Engineer: The target is a bacterial MmcQ-like protein: MTKRQLINYCLEHYDCILDYPFDEVTAVMKLTANQKMFALIAERNESVYINLKCNPDEALILRDQFGCITEGYHMNKKHWNTVIQDGDVPFELVQTMMDNSYDLVKPKMKK

The starting binder is a nanobody, numbered sequentially rather than by an antibody scheme: QVQLVESGGGLVQAGGSLRLSCAASGITDNILGMGWYRQAPGKERELVAGIVYIGDSTYYADSVKGRFTISRDNAKNTVYLQMNSLKPEDTAVYYCAALVADEDLRQYWGQGTQVTVSS

A model of the two together, with the target as the first chain:
């Protein structure tokens, strides 16, 4: 997926807004409920990257299973994965990781 | 937690120069980028200049291009804003900001430093 496709997907499926906190190219997806960010989407060396929050145990499993998933670049390696959009990554995997990141960041209600 | 401390603001005449500094302390390992925003009275806070570490990218608002320069030191926990050819419309509170991805991905703010440019 392209950077624009990832941004548009997030805007359509989650209660979030788009922001560019320090340049015109590094996008963050912010939850409207609490202004926390669940995704950072950028390009580097002609590759699109999406950075997503993940459960620490699951993050290790995903990195072992998929070469396109690495520890978060310049991010806390326990909580954040980087997913490279290199054409080999299944879109359903990226969708699941975005859903999980959003769920981890949104306010939790017990019940 | 990250704390940001700005310094270097003050009163200067039009055409003059100031250098702002912002030092980050605390859990600084996961800073993705830093930059400067400003807010004039009655106006919204606006991004003036930024550095994104993950892309080695720099940004300047059109109103300051060619006059302002953002830089960082070798430790990468301090950023500077060199402001030359200052104009009265540059008068604002200047805020340092940092994007940090620890357990949460958040933007942290300094308390701000006043820059006043008189004619």
């Amino acid at each position: 997926m392209t950077k624009r496709q990832l941004i548009n997907y997030c805007l359509e499926h989650y209660d979030c807004i788009l922001d560019y906190p320090f340049d015109e190219v590094t996008a963050v997806m912010k939850l409207t409920a609490n202004q926390k960010m669940f995704a950072l989407i950028a390009e580097r060396n002609e590759s699109v990257y999406i950075n997503l929050k993940c459960n620490p145990d699951e993050a290790l499993i995903l990195r072992d299973q998929f070469g396109c998933i690495t520890e978060g670049y310049h991010m806390n390696k326990k909580h954040w994965n980087t997913v490279i959009q290199d054409g080999d990554v299944p879109f359903e995997l990226v969708q699941t990781m975005m859903d999980n990141s959003y769920d981890l960041v949104k306010p939790k209600m017990k019940k | 937690q990250v704390q940001l401390v700005e310094s270097g603001g003050g009163l200067v005449q039009a055409g003059g120069s100031l250098r702002l500094s912002c030092a980050a302390s605390g859990i600084t390992d996961n800073i993705l980028g830093m930059g400067w925003y400003r807010q004039a009275p009655g106006k919204e806070r606006e991004l003036v200049a930024g550095i994104v570490y993950i892309g080695d990218s720099t940004y300047y608002a059109d109103s300051v291009k060619g006059r302002f320069t953002i830089s960082r030191d070798n430790a990468k926990n301090t950023v500077y804003l060199q402001m030359n050819s200052l104009k009265p419309e540059d008068t604002a509170v200047y805020y340092c900001a940092a994007l940090v991805a620890d357990e949460d991905l958040r933007q942290y703010w300094g308390q701000g430093t006043q820059v006043t440019v008189s004619s």

Where does it sit?

Analyst: Across target strands and loops. Its framework, CDR2 and CDR3 meet target F22, with CDR2 also reaching D23 and E24. CDR1 lies against target H74, M75 and N76, while CDR3 extends to K36, M37, K53 and W80. Every structure and outcome here is computed, not measured.

Engineer: Should S57R go into affinity maturation?

Analyst: Optional; predicted binding seems unaffected. In CDR2, serine's hydrogen bond to target D23 becomes a salt bridge, plus a hydrogen bond to T26. Losses elsewhere, including binder N30's bond to target N76, may offset that. The starting design remains the current lead.

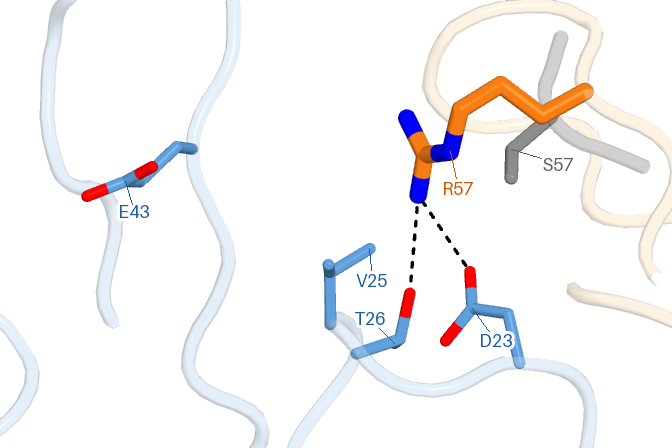
S57R near target D23 and T26, with the old side chain gray, the new one orange and target residues blue. Here and below, any dashes link polar atoms that lie close in one sampled model; the text follows the consensus of the predictions, so the two can differ.

Engineer: Imagine adding only L32F and L105H. How would affinity compare?

Analyst: Much lower, by prediction. CDR1 residue 32 leaves target H74 and M75 for L40. In CDR3, histidine keeps target W80 and reaches K53, but swaps leucine's nonpolar contact with M37 for a backbone hydrogen bond. Either substitution could be responsible.

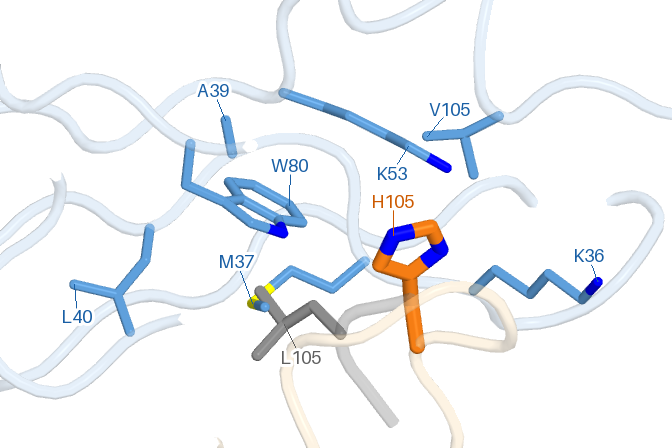
L105H among target M37, K53 and W80.

Engineer: What's the binding outcome of G33W with L105W?

Analyst: A large predicted reduction. Originally, CDR1's G33 grazes target F22, and L105 rests against M37 and W80. The tryptophans cannot be placed reliably, so crowding is only a guess.

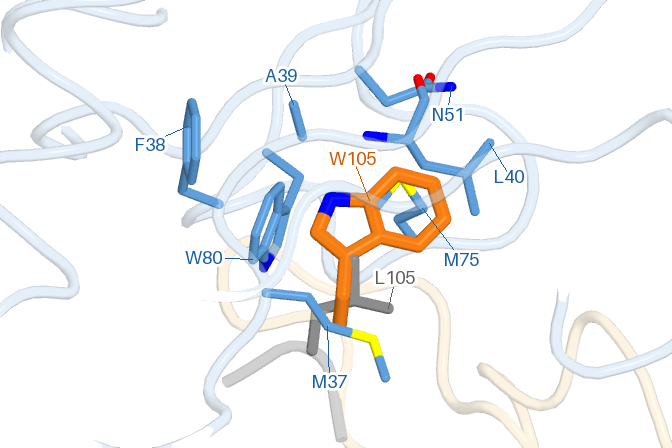
L105W overlaid on the earlier design's pose, near target M37, L40 and W80.

Engineer: Up, down or flat for N30Y?

Analyst: Down, in the prediction. This CDR1 asparagine hydrogen-bonds to the backbone of target N76. Tyrosine lies against H74 and M75 instead, and binder D102 also loses its bond to N76. Binder D29 picks one up, apparently without compensating.

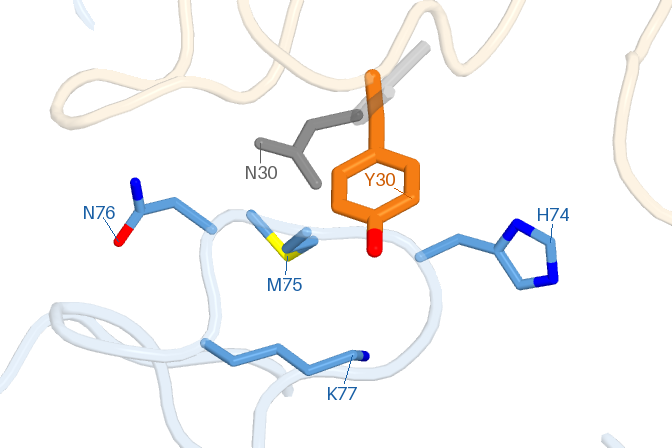
N30Y beside target H74, M75 and N76.

Engineer: How would you categorise G33V with I51R?

Analyst: Strongly affinity-reducing, as modelled. Valine makes fuller contact with target F22, while CDR2 residue 51 goes from skimming that ring to no stable contact. Valine's branching or arginine's charge may fit poorly, but this design cannot separate them.

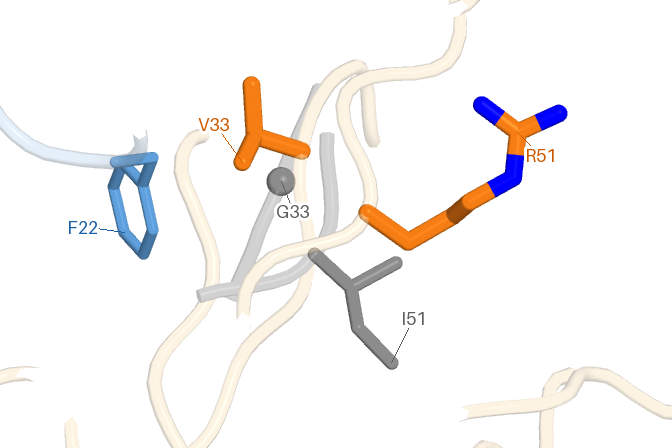
G33V and I51R with target F22.

Engineer: Should Y59R go forward?

Analyst: Optional; computed binding hardly changes. Like tyrosine, this CDR2 arginine lies along target D23 and E24, forming no salt bridge despite their negative charge. The lead keeps tyrosine.

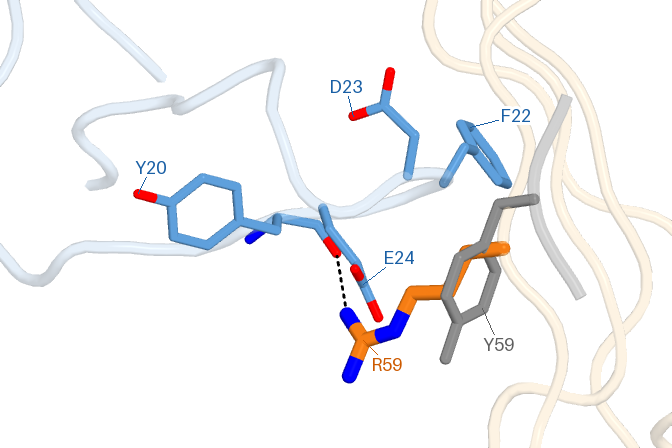
Y59R beside target D23 and E24.

Engineer: Suppose only L99V and D104Q change. How does affinity compare?

Analyst: It is predicted to be far lower. In the lead's CDR3, L99 contacts target F22 and M37, and D104 forms salt bridges with K36 and K53. Shortening one and neutralising the other could each hurt, but the variant's pose is too uncertain to tell.

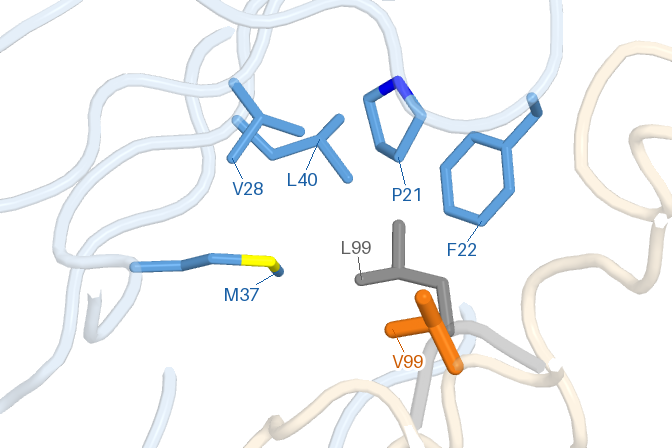
L99V near target F22, V28 and M37.

Engineer: What comes of L99Y alone?

Analyst: A reduction in predicted binding. Tyrosine keeps target F22 but loses M37, and binder Y37 and A97 both slip off F22. Leucine's flexible, nonpolar shape probably fits this space better than a rigid ring.

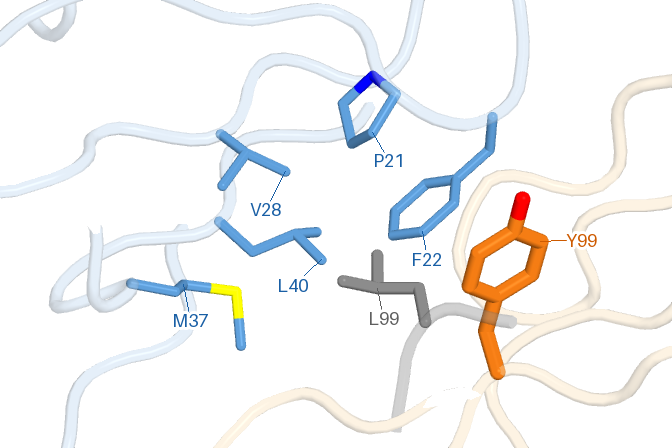
L99Y near target F22 and M37.

Engineer: Does E103T move binding up, down or neither?

Analyst: The prediction is flat. Threonine preserves this CDR3 residue's contact with target H79 and its backbone hydrogen bond to K53, suggesting that glutamate's charge is dispensable. The lead is unchanged.

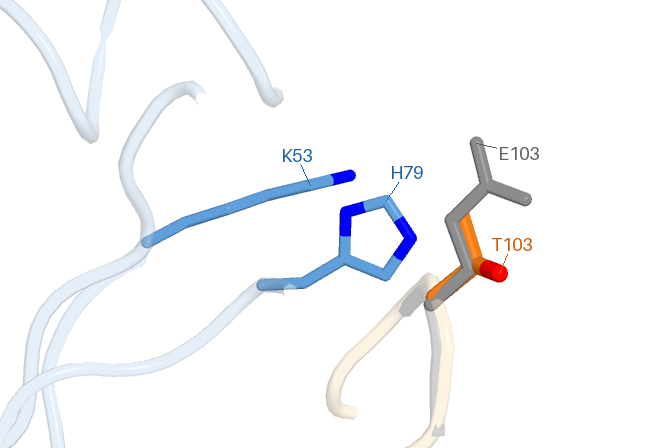
E103T beside target K53 and H79.

Engineer: Which category does G33A fall into?

Analyst: Affinity-enhancing, by prediction. Alanine's methyl group settles against target F22, which glycine only brushes, plausibly filling a small gap. Binder Y53 also gains target H74, although binder Y37 loses its contact with F22. This design becomes the current lead.

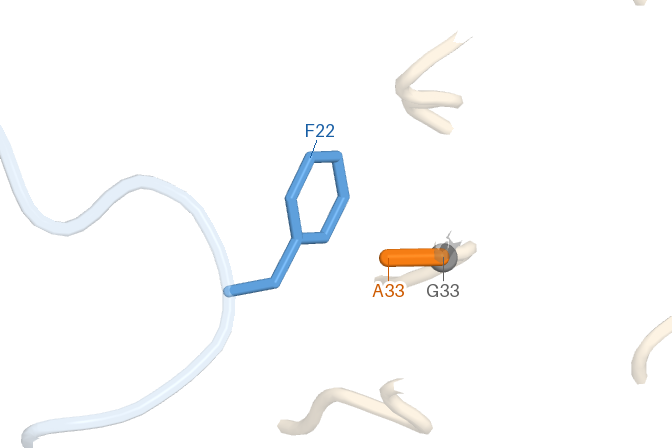
G33A beside target F22.

Engineer: Should I54V with G55A go into maturation?

Analyst: Yes; the pair seems to boost predicted binding. In CDR2, residue 54 keeps target L40, gives up Y73 and gains a backbone hydrogen bond to R44. Alanine lightly touches target T26 and A42 through R44, where glycine has no lasting contact, and binder D56 now meets R44. The loop may seat better, though neither substitution can be credited alone. Both join G33A in the current lead.

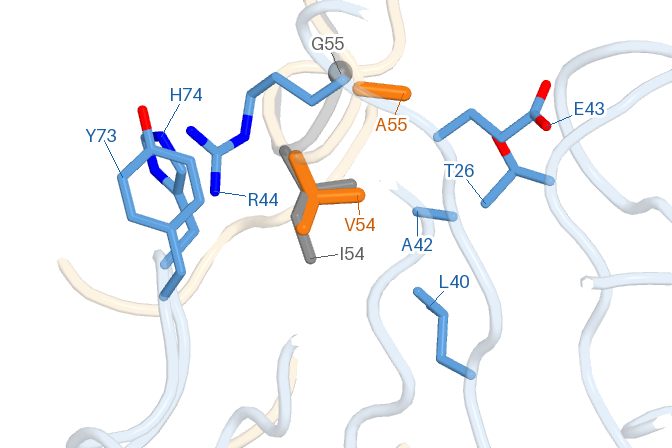
I54V and G55A near target L40, R44 and Y73.

Engineer: Imagine this lead with N30Y. How would affinity compare?

Analyst: It is expected to be comparable. Tyrosine again lacks the hydrogen bond, but now stays against both target M75 and N76, while binder L32 gains target L40. That may explain why it is tolerated in this background. The lead keeps asparagine.

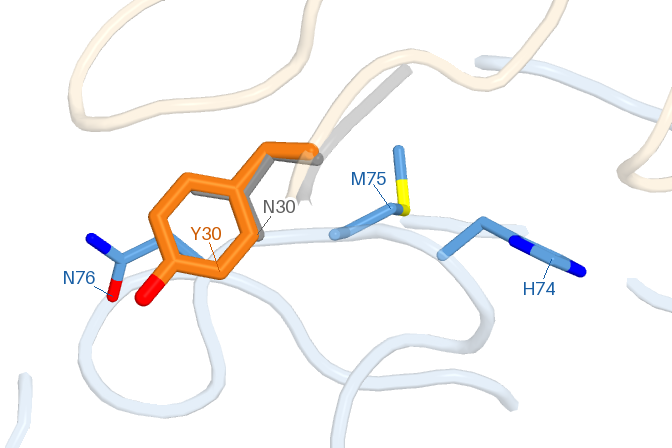
N30Y near target H74, M75 and N76.

Engineer: What's the outcome of Y59R on this lead?

Analyst: A large reduction in modelled binding. Arginine keeps target D23 and E24 and adds a hydrogen bond to D23's backbone, while binder D104 regains its salt bridge with target K36. However, binder V54 loses target L40 and binder D56 loses R44. Disturbing the reseated CDR2 might explain why a previously neutral substitution now hurts.

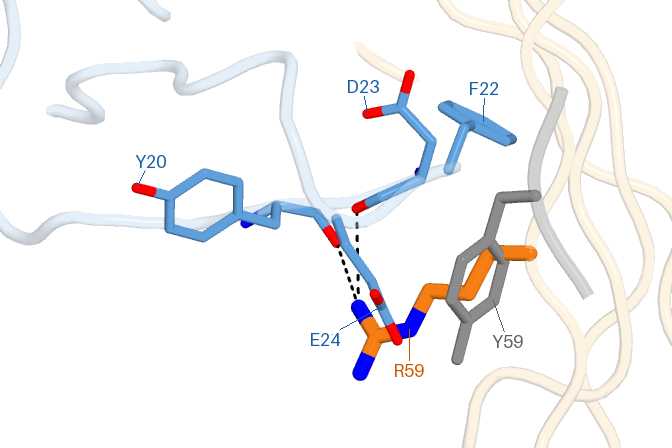
Y59R near target F22, D23 and E24.

Engineer: Up, down or flat for G35S?

Analyst: Sharply down, as computed. This CDR1 glycine just grazes target F22, and serine makes no consistent target contact. In the framework, Y37 loses its hydrogen bond to target P21 and L47 loses F22; binder N30's bond to target N76 also goes. There may be no room for a polar side chain here.

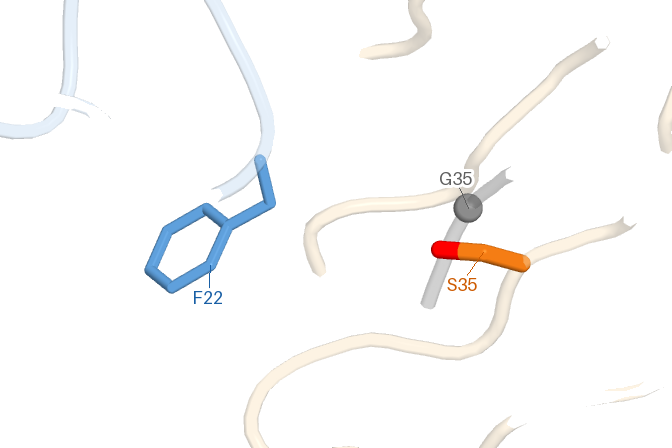
G35S near target F22.

Engineer: How do you categorise N30G with A97L?

Analyst: Predicted to be affinity-reducing. Glycine gives up target M75 and N76, merely brushing H74. CDR3 residue 97 still contacts target F22, but binder Q107 leaves that ring, and binder R106 approaches the like-charged target K36. Lost contact, added bulk or both could be the cause.

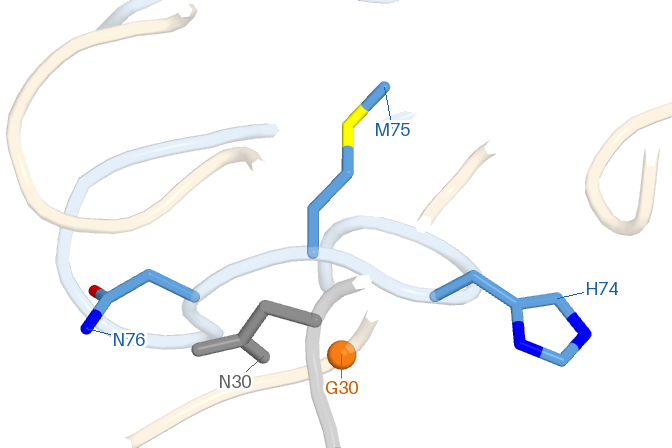
N30G beside target H74, M75 and N76.

Engineer: Should A101L be carried forward?

Analyst: No; it seems to undermine predicted binding. This CDR3 alanine sits against target M75 and W80, with a backbone-to-backbone hydrogen bond to N76. Leucine keeps only W80, and binder N30 and L32 lose M75 too. The larger side chain probably pushes that target loop and the binder apart.

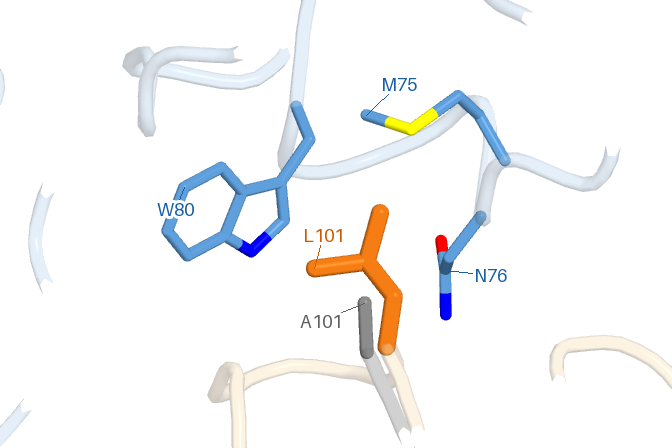
A101L among target M75, N76 and W80.

Engineer: Picture the lead with N30Y and S57R together. How does affinity compare?

Analyst: Roughly unchanged, by prediction. Tyrosine keeps target M75 and N76 without the hydrogen bond. Arginine turns serine's faint contact with target D23 into a salt bridge and also reaches V25. Neither is carried forward.

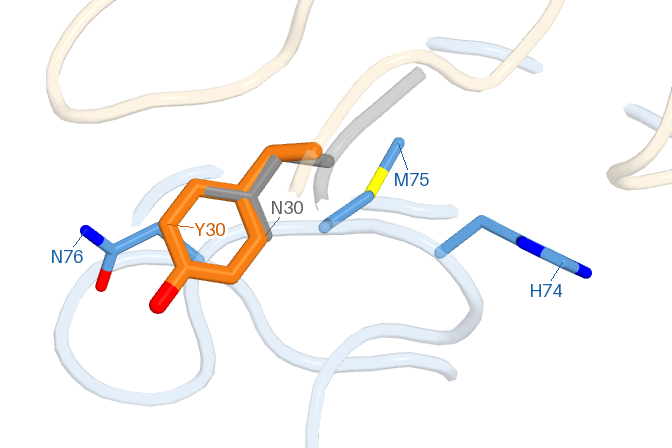
N30Y with target H74, M75 and N76.

Engineer: Which design is best overall?

Analyst: The one carrying G33A, I54V and G55A, which has a confidently modelled interface and is predicted to bind better than the start: QVQLVESGGGLVQAGGSLRLSCAASGITDNILAMGWYRQAPGKERELVAGIVYVADSTYYADSVKGRFTISRDNAKNTVYLQMNSLKPEDTAVYYCAALVADEDLRQYWGQGTQVTVSS

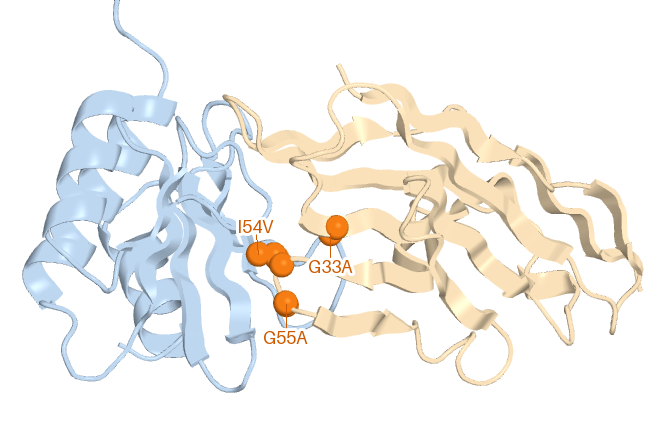
The final complex, with the target pale blue, the binder pale orange and side chains that differ from the start as orange spheres.

Engineer: So what does this target want from a binder?

Analyst: The predictions favor a close, largely nonpolar fit around target F22: alanine at binder 33, glycine at 35 and leucine at 99, alongside L47, V52 and A97. At target M75 and N76, they favor a small residue at binder 101, preserving the backbone hydrogen bond. Binder 30 can be asparagine or, in the improved background, tyrosine.

In CDR2, they favor V54 with A55, bringing the loop against target R44, and retaining Y59. Binder L32 against target H74 and M75, L105 against M37 and W80, and D104 paired with K53 also look worth keeping, though each is changed only in combination. Positions 57 and 103 appear more forgiving.

The predictions argue against bulk at 101, tyrosine at 99 and serine at 35. Arginine facing the acidic target D23 and E24 brings no computed gain, and a substitution tolerated in one design needs rechecking when the rest of the binder changes.